# Varying a minibinder against a SUKH-4 family immunity protein

The target was a SUKH-4 family immunity protein from Streptomycetaceae.

Target sequence: MATHEELISLYSEDGVILLDEAASKARGLPDEEAAQLARTGLPTFVDVLFTLKVRGAPRVFSLLPVETGEETVAVFILGGPTDDAALRYFLDLRRGYVVLLAGGPEGSQAEIVNATLADFTEFLYRVSLHKQETAQVPVSVRSSRARELRTRLAARDPLAFAAPDSWWSMIMDALEGPRRPDAA

Starting binder sequence: MSVLNSLIYRVIREVVYSFYLDDGDEDDEEAVEAYLEERKARLEERSARGSGANRYPVSSNVLQ

A model of the two together, with the target as the first chain:
């Protein structure tokens, strides 16, 4: 599990935000998630995968109710995969899921990305680390290491890979890359 | 293609170009474009099925 020291080693101190634990609890975040955000933190930007700087509403770190059919669930906005006003990651404060939400004129759609905030943070960190460590190696080595990474991440959070077309499944497929026609 | 799948496709495209095409290898570009067309088709099949195992039910328009 990624630590605060691991995050700042990769992203720098300015690239990791810590939230106040007592303030987070007072706002209604559960103990586990408040501790995670206060002690480990969250990267502020992960190229292509995550940013705190989102346009429009709801704003990052806001709390709001979401209707989920038969119940209303409090959620906490974490950021988005891009700055697009139509996209948000949020934390479901009842079940602990990290959810990717997309809006549109026809209504919202949403998908569970990770079982926990800690797993989401770990995935962002390990993918970032993979990109850094493989920047100067041949494509075949990058692909092989991405497959190994998928195995470790799937053992960590099997929910993230529950279907071949889930969010992280498609991201890891992209990191593994296309198979070359003549590759042995 | 649904709004979510269209946005997912955009992000996947960016990931592939960011991580895979940094060398400018022409054979890799052809393989990447074929791969992206396959991914687009998979997303269209996903949209036609209506939901995956990870669907989160949302009945209100949270973003609008």
């Amino acid at each position: 599990m990624a630590t605060h020291e691991e995050l700042i080693s990769l992203y720098s101190e300015d690239g990791v935000i810590l939230l106040d634990e007592a303030a987070s609890k007072a706002r209604g975040l559960p103990d586990e998630e408040a501790a995670q955000l206060a002690r480990t933190g969250l990267p502020t930007f992960v190229d292509v995968l995550f940013t705190l700087k989102v346009r429009g509403a709801p704003r990052v770190f806001s709390l709001l109710p979401v209707e989920t059919g038969e119940e209303t669930v409090a959620v906490f906005i974490l950021g988005g995969p891009t700055d697009d006003a139509a996209l948000r990651y949020f934390l479901d404060l009842r079940r602990g899921y990290v959810v990717l939400l997309a809006g549109g004129p026809e209504g919202s759609q949403a998908e569970i990305v990770n079982a926990t905030l800690a797993d989401f943070t770990e995935f962002l960190y390990r993918v970032s680390l993979h990109k850094q460590e493989t920047a100067q190696v041949p494509v075949s080595v990058r692909s092989s290491r991405a497959r190994e990474l998928r195995t470790r991440l799937a053992a960590r959070d099997p929910l993230a890979f529950a279907a071949p077309d889930s969010w992280w499944s498609m991201i890891m497929d992209a990191l593994e890359g296309p198979r070359r026609p003549d590759a042995a | 293609m649904s709004v979510l799948n269209s946005l997912i496709y955009r992000v996947i495209r960016e990931v592939v170009y960011s991580f895979y095409l940094d060398d400018g290898d022409e054979d890799d570009e052809e393989a990447v474009e074929a791969y992206l067309e396959e991914r687009k088709a998979r997303l269209e099949e996903r949209s036609a099925r209506g939901s995956g195992a990870n669907r989160y039910p949302v009945s209100s328009n949270v973003l609008q």

Every structure and binding outcome here was predicted, and nothing was measured.

## 1. I12W

Replacing I12 with tryptophan in the binder's first helix gave a predicted loss. Isoleucine had rested on target M170, and tryptophan also reached A174, while binder N54 stopped packing against target I112. The ring may have been too bulky to sit comfortably.

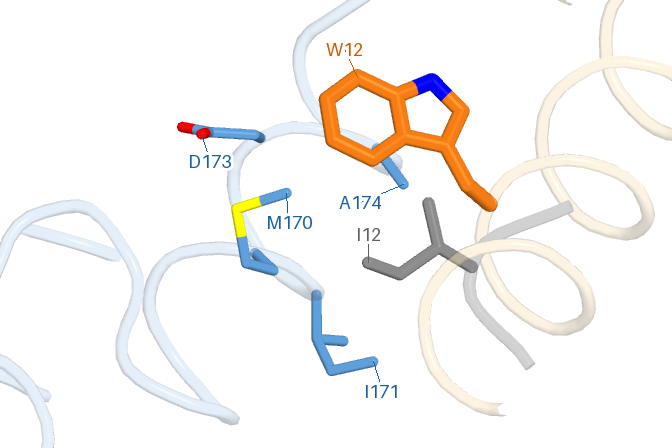
I12W beside target M170, I171 and A174, with the old side chain gray, the new one orange and target residues blue. Each close-up shows one of several predicted models, with close polar atoms joined by dashes; only those that persist from model to model count as bonds in the text.

## 2. L7Y

L7Y, in the same helix, scored level with the parent sequence and was not kept. Tyrosine retained target L87 and added P81 and T82. Polar links to target K131 and R142 disappeared elsewhere, possibly cancelling any benefit.

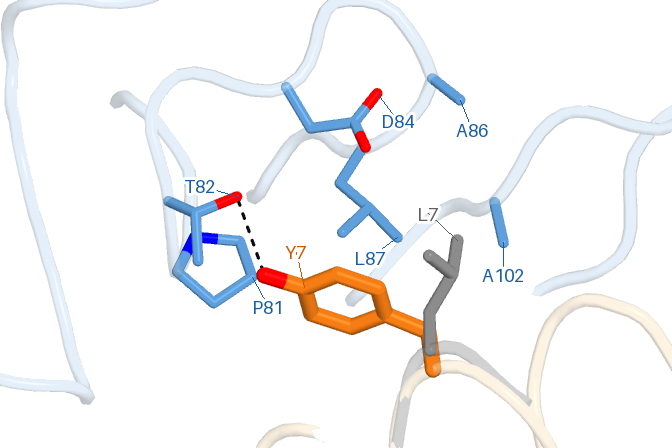
L7Y with target P81, T82 and L87.

## 3. E14R

With E14R, the modelled interaction got stronger. Both side chains lay against target V48, but arginine also hydrogen-bonded to the side chain and backbone of T82. A positive charge probably suited this target loop, which carries the acidic D83 and D84. This variant became the parent sequence.

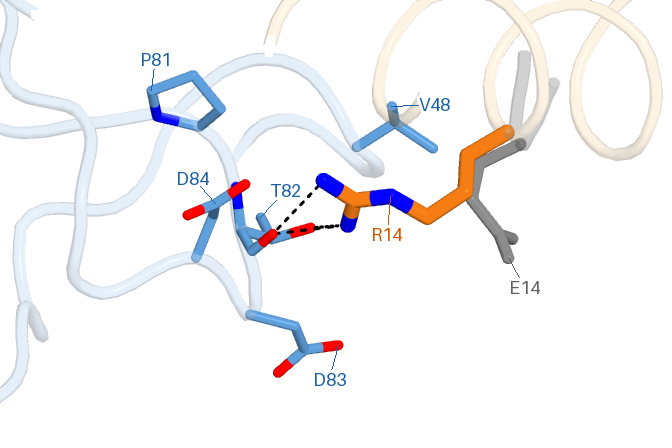
E14R with target V48, T82, D83 and D84.

## 4. S60G

S60G, in the binder's tail, left the prediction essentially unchanged, so serine stayed. Glycine gave up packing against target E67 but still bonded to S108 through its backbone, suggesting that the side chain contributed little.

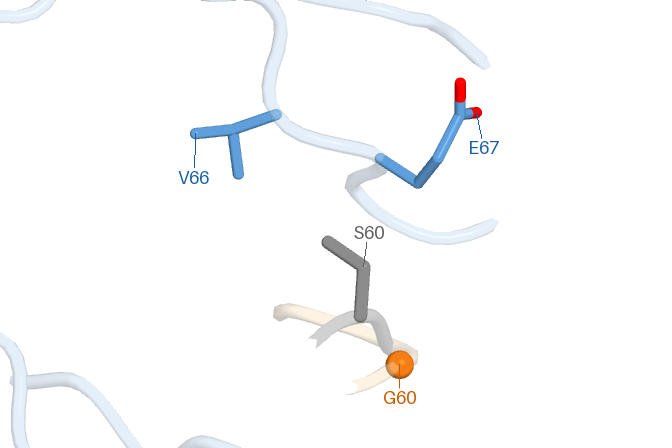
S60G next to target V66 and E67.

## 5. R10K, I12P, V15S and A53G

Together, R10K, I12P, V15S and A53G produced a large predicted loss. In the parent sequence, R10 paired with target D84, I12 and V15 covered a hydrophobic patch around target I171, and A53 made little contact. The variant could not be placed reliably, so its contacts were unknown. Proline may have disrupted the helix, and serine was probably too polar for the patch.

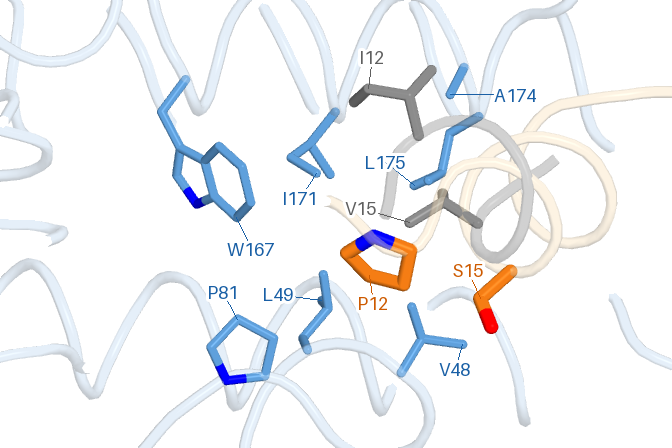
V15S and I12P laid onto the earlier design's pose, near target V48, I171 and A174.

## 6. I8W, V11W, V15I and S59R

The variant with I8W, V11W, V15I and S59R scored far below the parent sequence. W8 kept the same partners, W11 spread from target W167 onto V48, P81 and T82, and I15 lost target I171. In the tail, R59 added target G69. Binder R14 lost its hydrogen bonds to target T82, perhaps crowded out by the new ring at position 11.

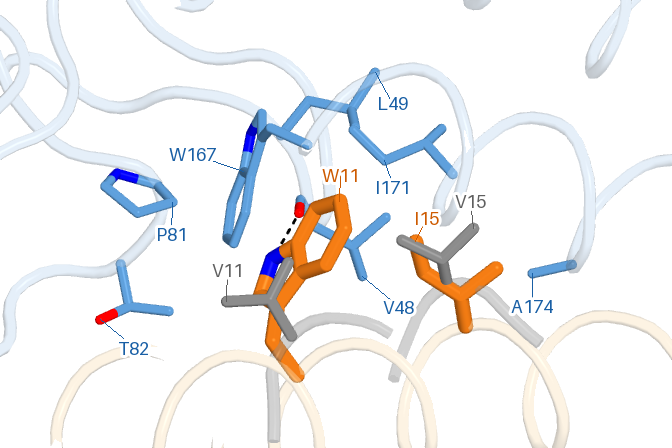
V11W and V15I among target V48, P81, T82, W167 and A174.

## 7. V3R, Y35Q, R39S and S59T

Combining V3R, Y35Q, R39S and S59T brought a predicted gain, and all were carried forward. R3 hydrogen-bonded to the backbone of target G103, which valine's side chain could not do. In the second helix, Q35 preserved tyrosine's contacts, while S39 gave up a salt bridge to target D173. T59 kept the backbone pairing with target E67, and binder R42 newly met target D165. No single replacement could be credited, but the salt bridge appeared dispensable.

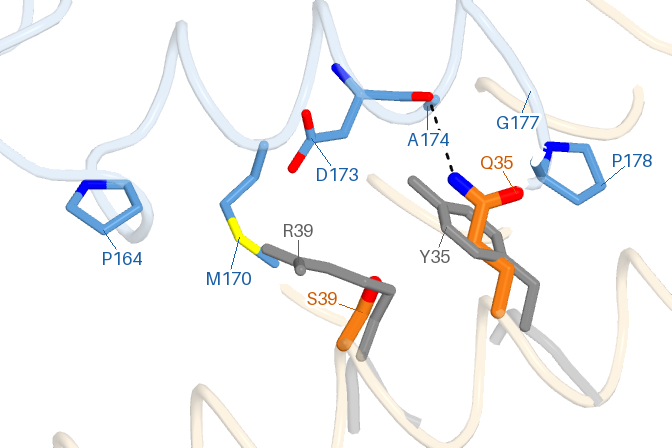
Y35Q and R39S facing target M170, D173 and P178.

## 8. V16L, R46L, N54H and Q64S

The modelled interaction became much weaker with V16L, R46L, N54H and Q64S. L16 still touched target A174, and binder position 64 was hardly engaged either way. L46, however, lost arginine's salt bridge to target E111 and its bond to the D165 backbone, while H54 lost asparagine's bond to the backbone of target L159. Damage to this polar network was the likeliest cause.

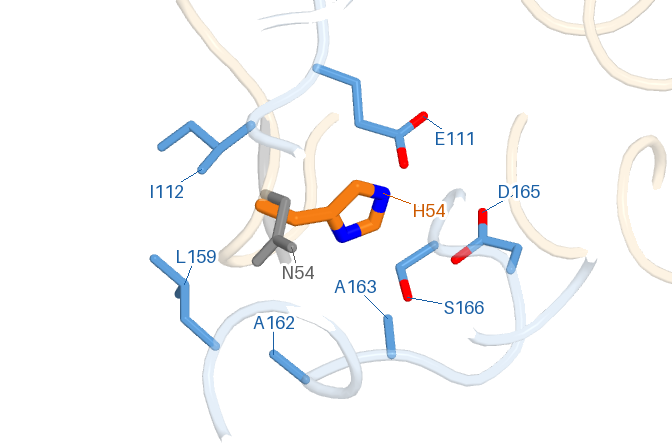
N54H with target E111, I112, L159 and S166.

## 9. I12W, V15W, Y56M and V62S

A variant carrying I12W, V15W, Y56M and V62S was expected to be a much weaker binder. Both tryptophans touched more of the target, though I12W alone had already been unfavorable. M56 lacked tyrosine's hydrogen bond to target D92 and its packing against T68, E111 and I112, and S62 let go of target L101. A crowded helix and a loosened tail may both have contributed.

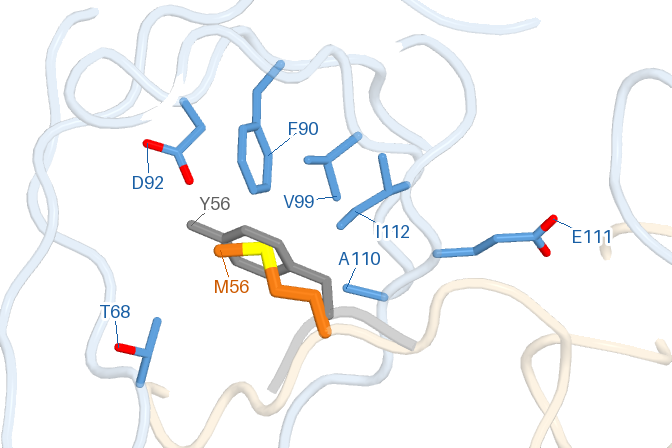
Y56M among target F90, D92, V99 and A110.

## 10. R3S, S39I, Y56V and T59L

R3S, S39I, Y56V and T59L together scored below the parent sequence. S3 lost the bond to target G103, I39 found no stable partner, and L59 stayed paired with target E67. V56 held the backbone of target A110 but no longer reached F90, D92 or V99, again suggesting that this site suited tyrosine's ring and hydroxyl.

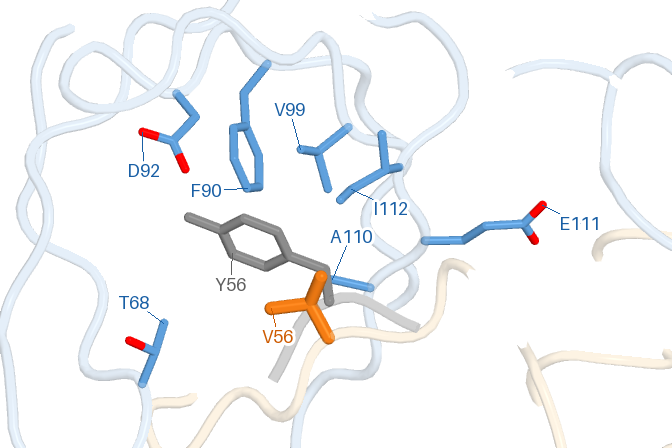
Y56V with target F90, D92, A110 and I112.

## 11. I8Y, Y20T, V62F and L63Y

By the model, I8Y, Y20T, V62F and L63Y made binding less likely. Y8 added target L100 and A102, F62 traded a bond to target S108 for wider packing, and Y63 bonded to the target backbone at A86, R88 and L101. T20 lost the ring's packing against target V139 and E176 through P178. That loss, with broken hydrogen bonds at binder R3 and L4, may have outweighed the additions.

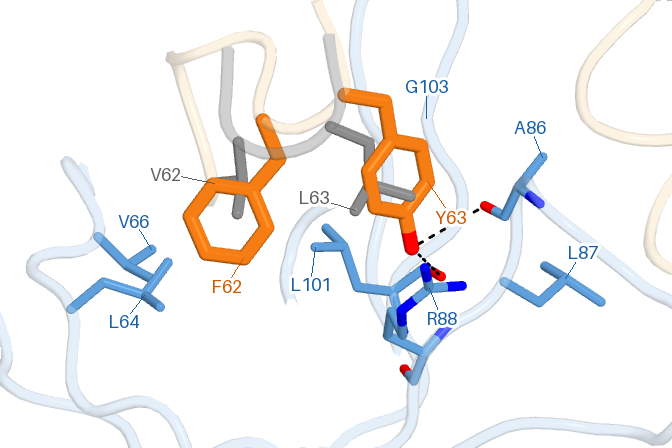
L63Y and V62F near target L64, V66, R88 and L101.

## 12. R14E, Y20W, T59A and V62L

A large predicted loss followed R14E, Y20W, T59A and V62L. W20 extended onto target R142, S143 and L175, while A59 and L62 preserved their main contacts. E14 lost the hydrogen bonds to target T82. Because it undid a replacement that had helped on its own, it was the leading suspect.

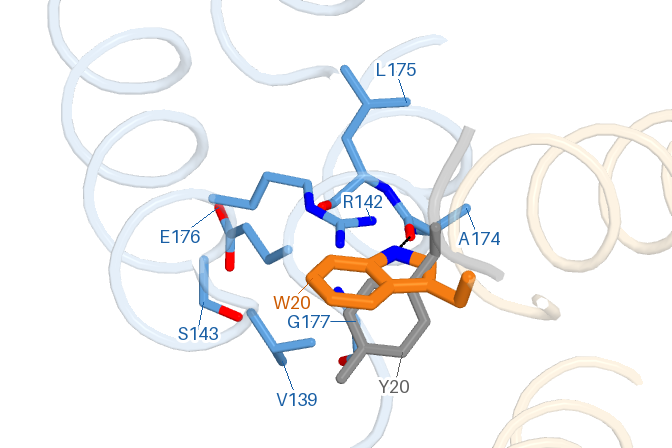
Y20W beside target V139, R142, S143 and L175.

## 13. R14P, R55D, T59E and S60G

With R14P, R55D, T59E and S60G, the variant scored far below the parent sequence. D55 remained peripheral, and E59 and G60 kept backbone bonds to the target. P14 lost target T82 and may have distorted the helix, since binder S18 also lost its bonds to target D47 and K131. Extra negative charge near target E67 could have added to the cost.

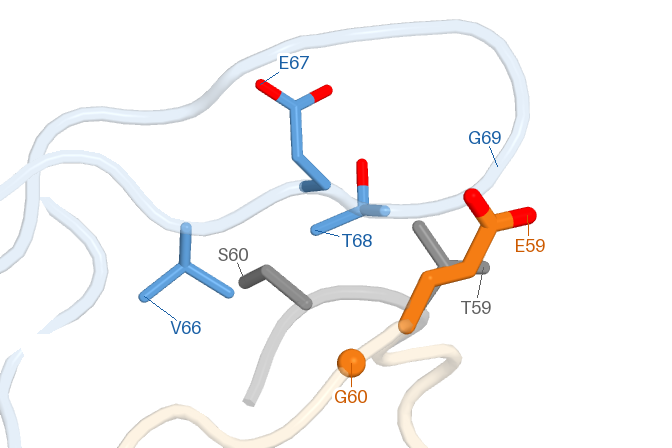
S60G and T59E along target V66, E67, T68 and G69.

## 14. V15L

V15L alone weakened the modelled interaction. Leucine kept target V48 and A174 and added I171 and L175, but binder R3, L7 and V11 each lost packing. The longer side chain may have nudged the first helix out of place.

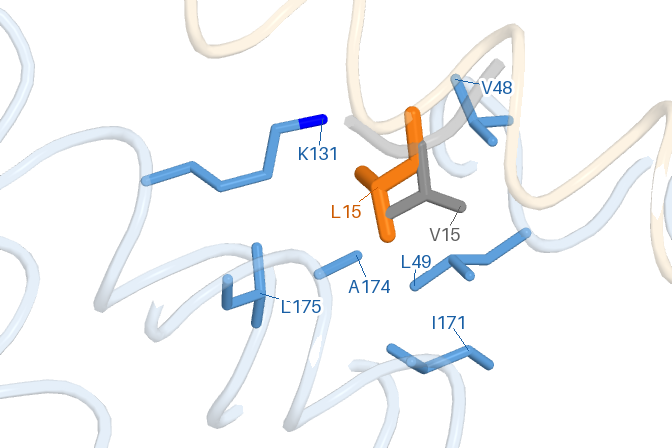
V15L among target V48, I171, A174 and L175.

## 15. I12L, V16L, Y20W and R55S

The variant with I12L, V16L, Y20W and R55S was expected to be a stronger binder and became the parent sequence. L12 still covered target M170 and I171, L16 stayed on target A174, and S55 only grazed the surface. W20 added packing against target R142 and L175 and a hydrogen bond to the A174 backbone. The larger ring plausibly helped, although it was never tested alone and had not rescued variant 12.

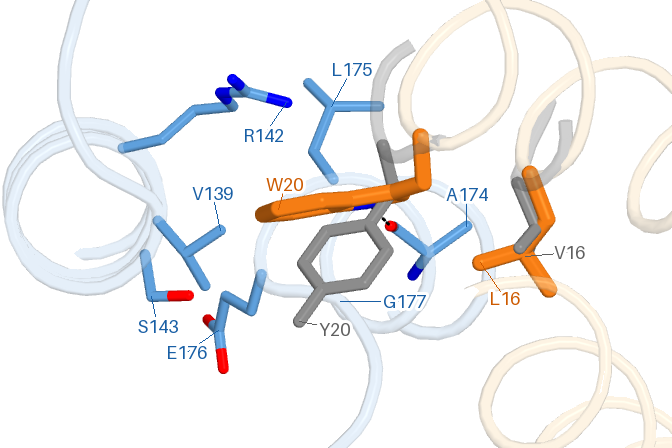
Y20W and V16L with target V139, R142, A174 and L175.

## 16. R14V

R14V resulted in a predicted loss. Valine still touched target V48 but could replace neither arginine's hydrogen bonds to T82 nor the salt bridge it now made with target D83. Those polar contacts appeared to be arginine's main contribution.

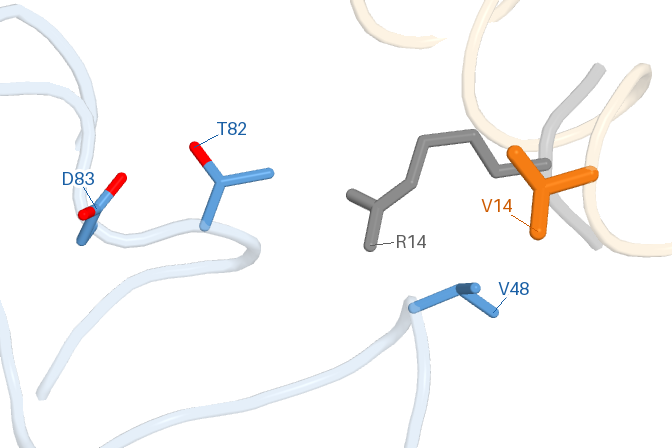
R14V beside target V48, T82 and D83.

## 17. V15L, W20A, S55D and S60G

V15L, W20A, S55D and S60G made binding far less likely, by the model. L15 shifted from target V48 to I171, A20 abandoned nearly all the surface tryptophan had covered, and binder R14 lost its bond to the backbone of target T82. D55 stayed peripheral and G60 had been neutral alone, so the helix replacements were the more probable cause.

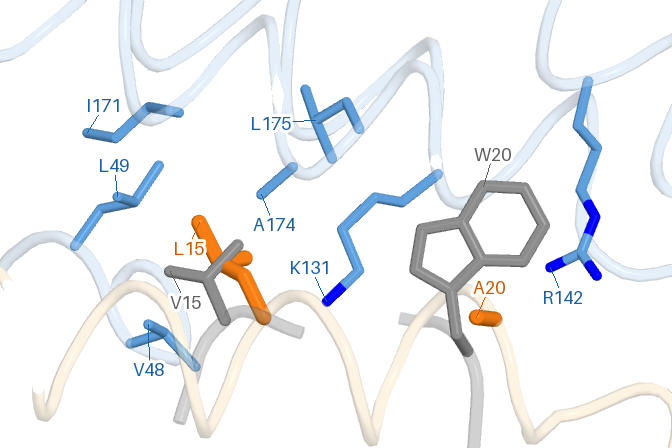
W20A and V15L near target V48, R142, I171 and A174.

## What the predictions favored

The best design was variant 15, which scored far above the start in the predictions. It carried V3R, I12L, E14R, V16L, Y20W, Y35Q, R39S, R55S and S59T.

Final binder sequence: MSRLNSLIYRVLRRVLYSFWLDDGDEDDEEAVEAQLEESKARLEERSARGSGANSYPVTSNVLQ

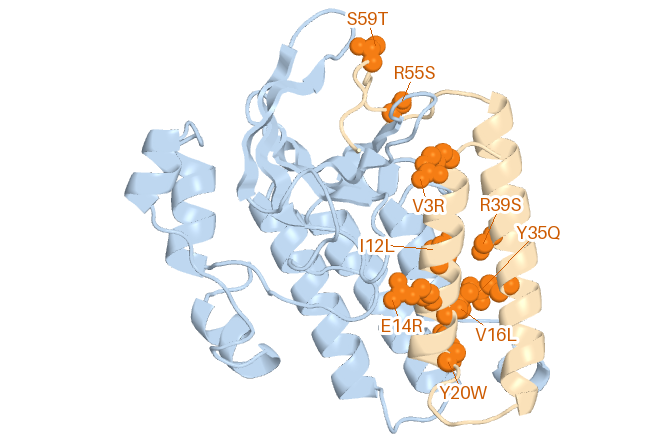
The final complex, with the target pale blue, the binder pale orange and side chains that differ from the start as orange spheres.

In the binder's first helix, the clearest predicted preference was for arginine at 14, reaching target T82 and D83. The hydrophobic surface formed by target V48, W167, M170, I171 and A174 favored modest aliphatic side chains at binder positions 8, 11, 12, 15 and 16, with valine preferred over leucine at 15.

The remaining evidence came from combined replacements and was less certain. It favored a large aromatic at binder position 20, lying against target V139 and P178, and tyrosine at 56, bonded to target D92. It also favored keeping binder R46 and N54 for their polar links around target E111, I112 and D165.

The predictions argued against proline in the first helix, tryptophan at 12 or its neighbors on the hydrophobic face, and small side chains at 20 or 56. Extra contact alone was a poor guide, because larger side chains often touched more of the target while established contacts elsewhere fell away.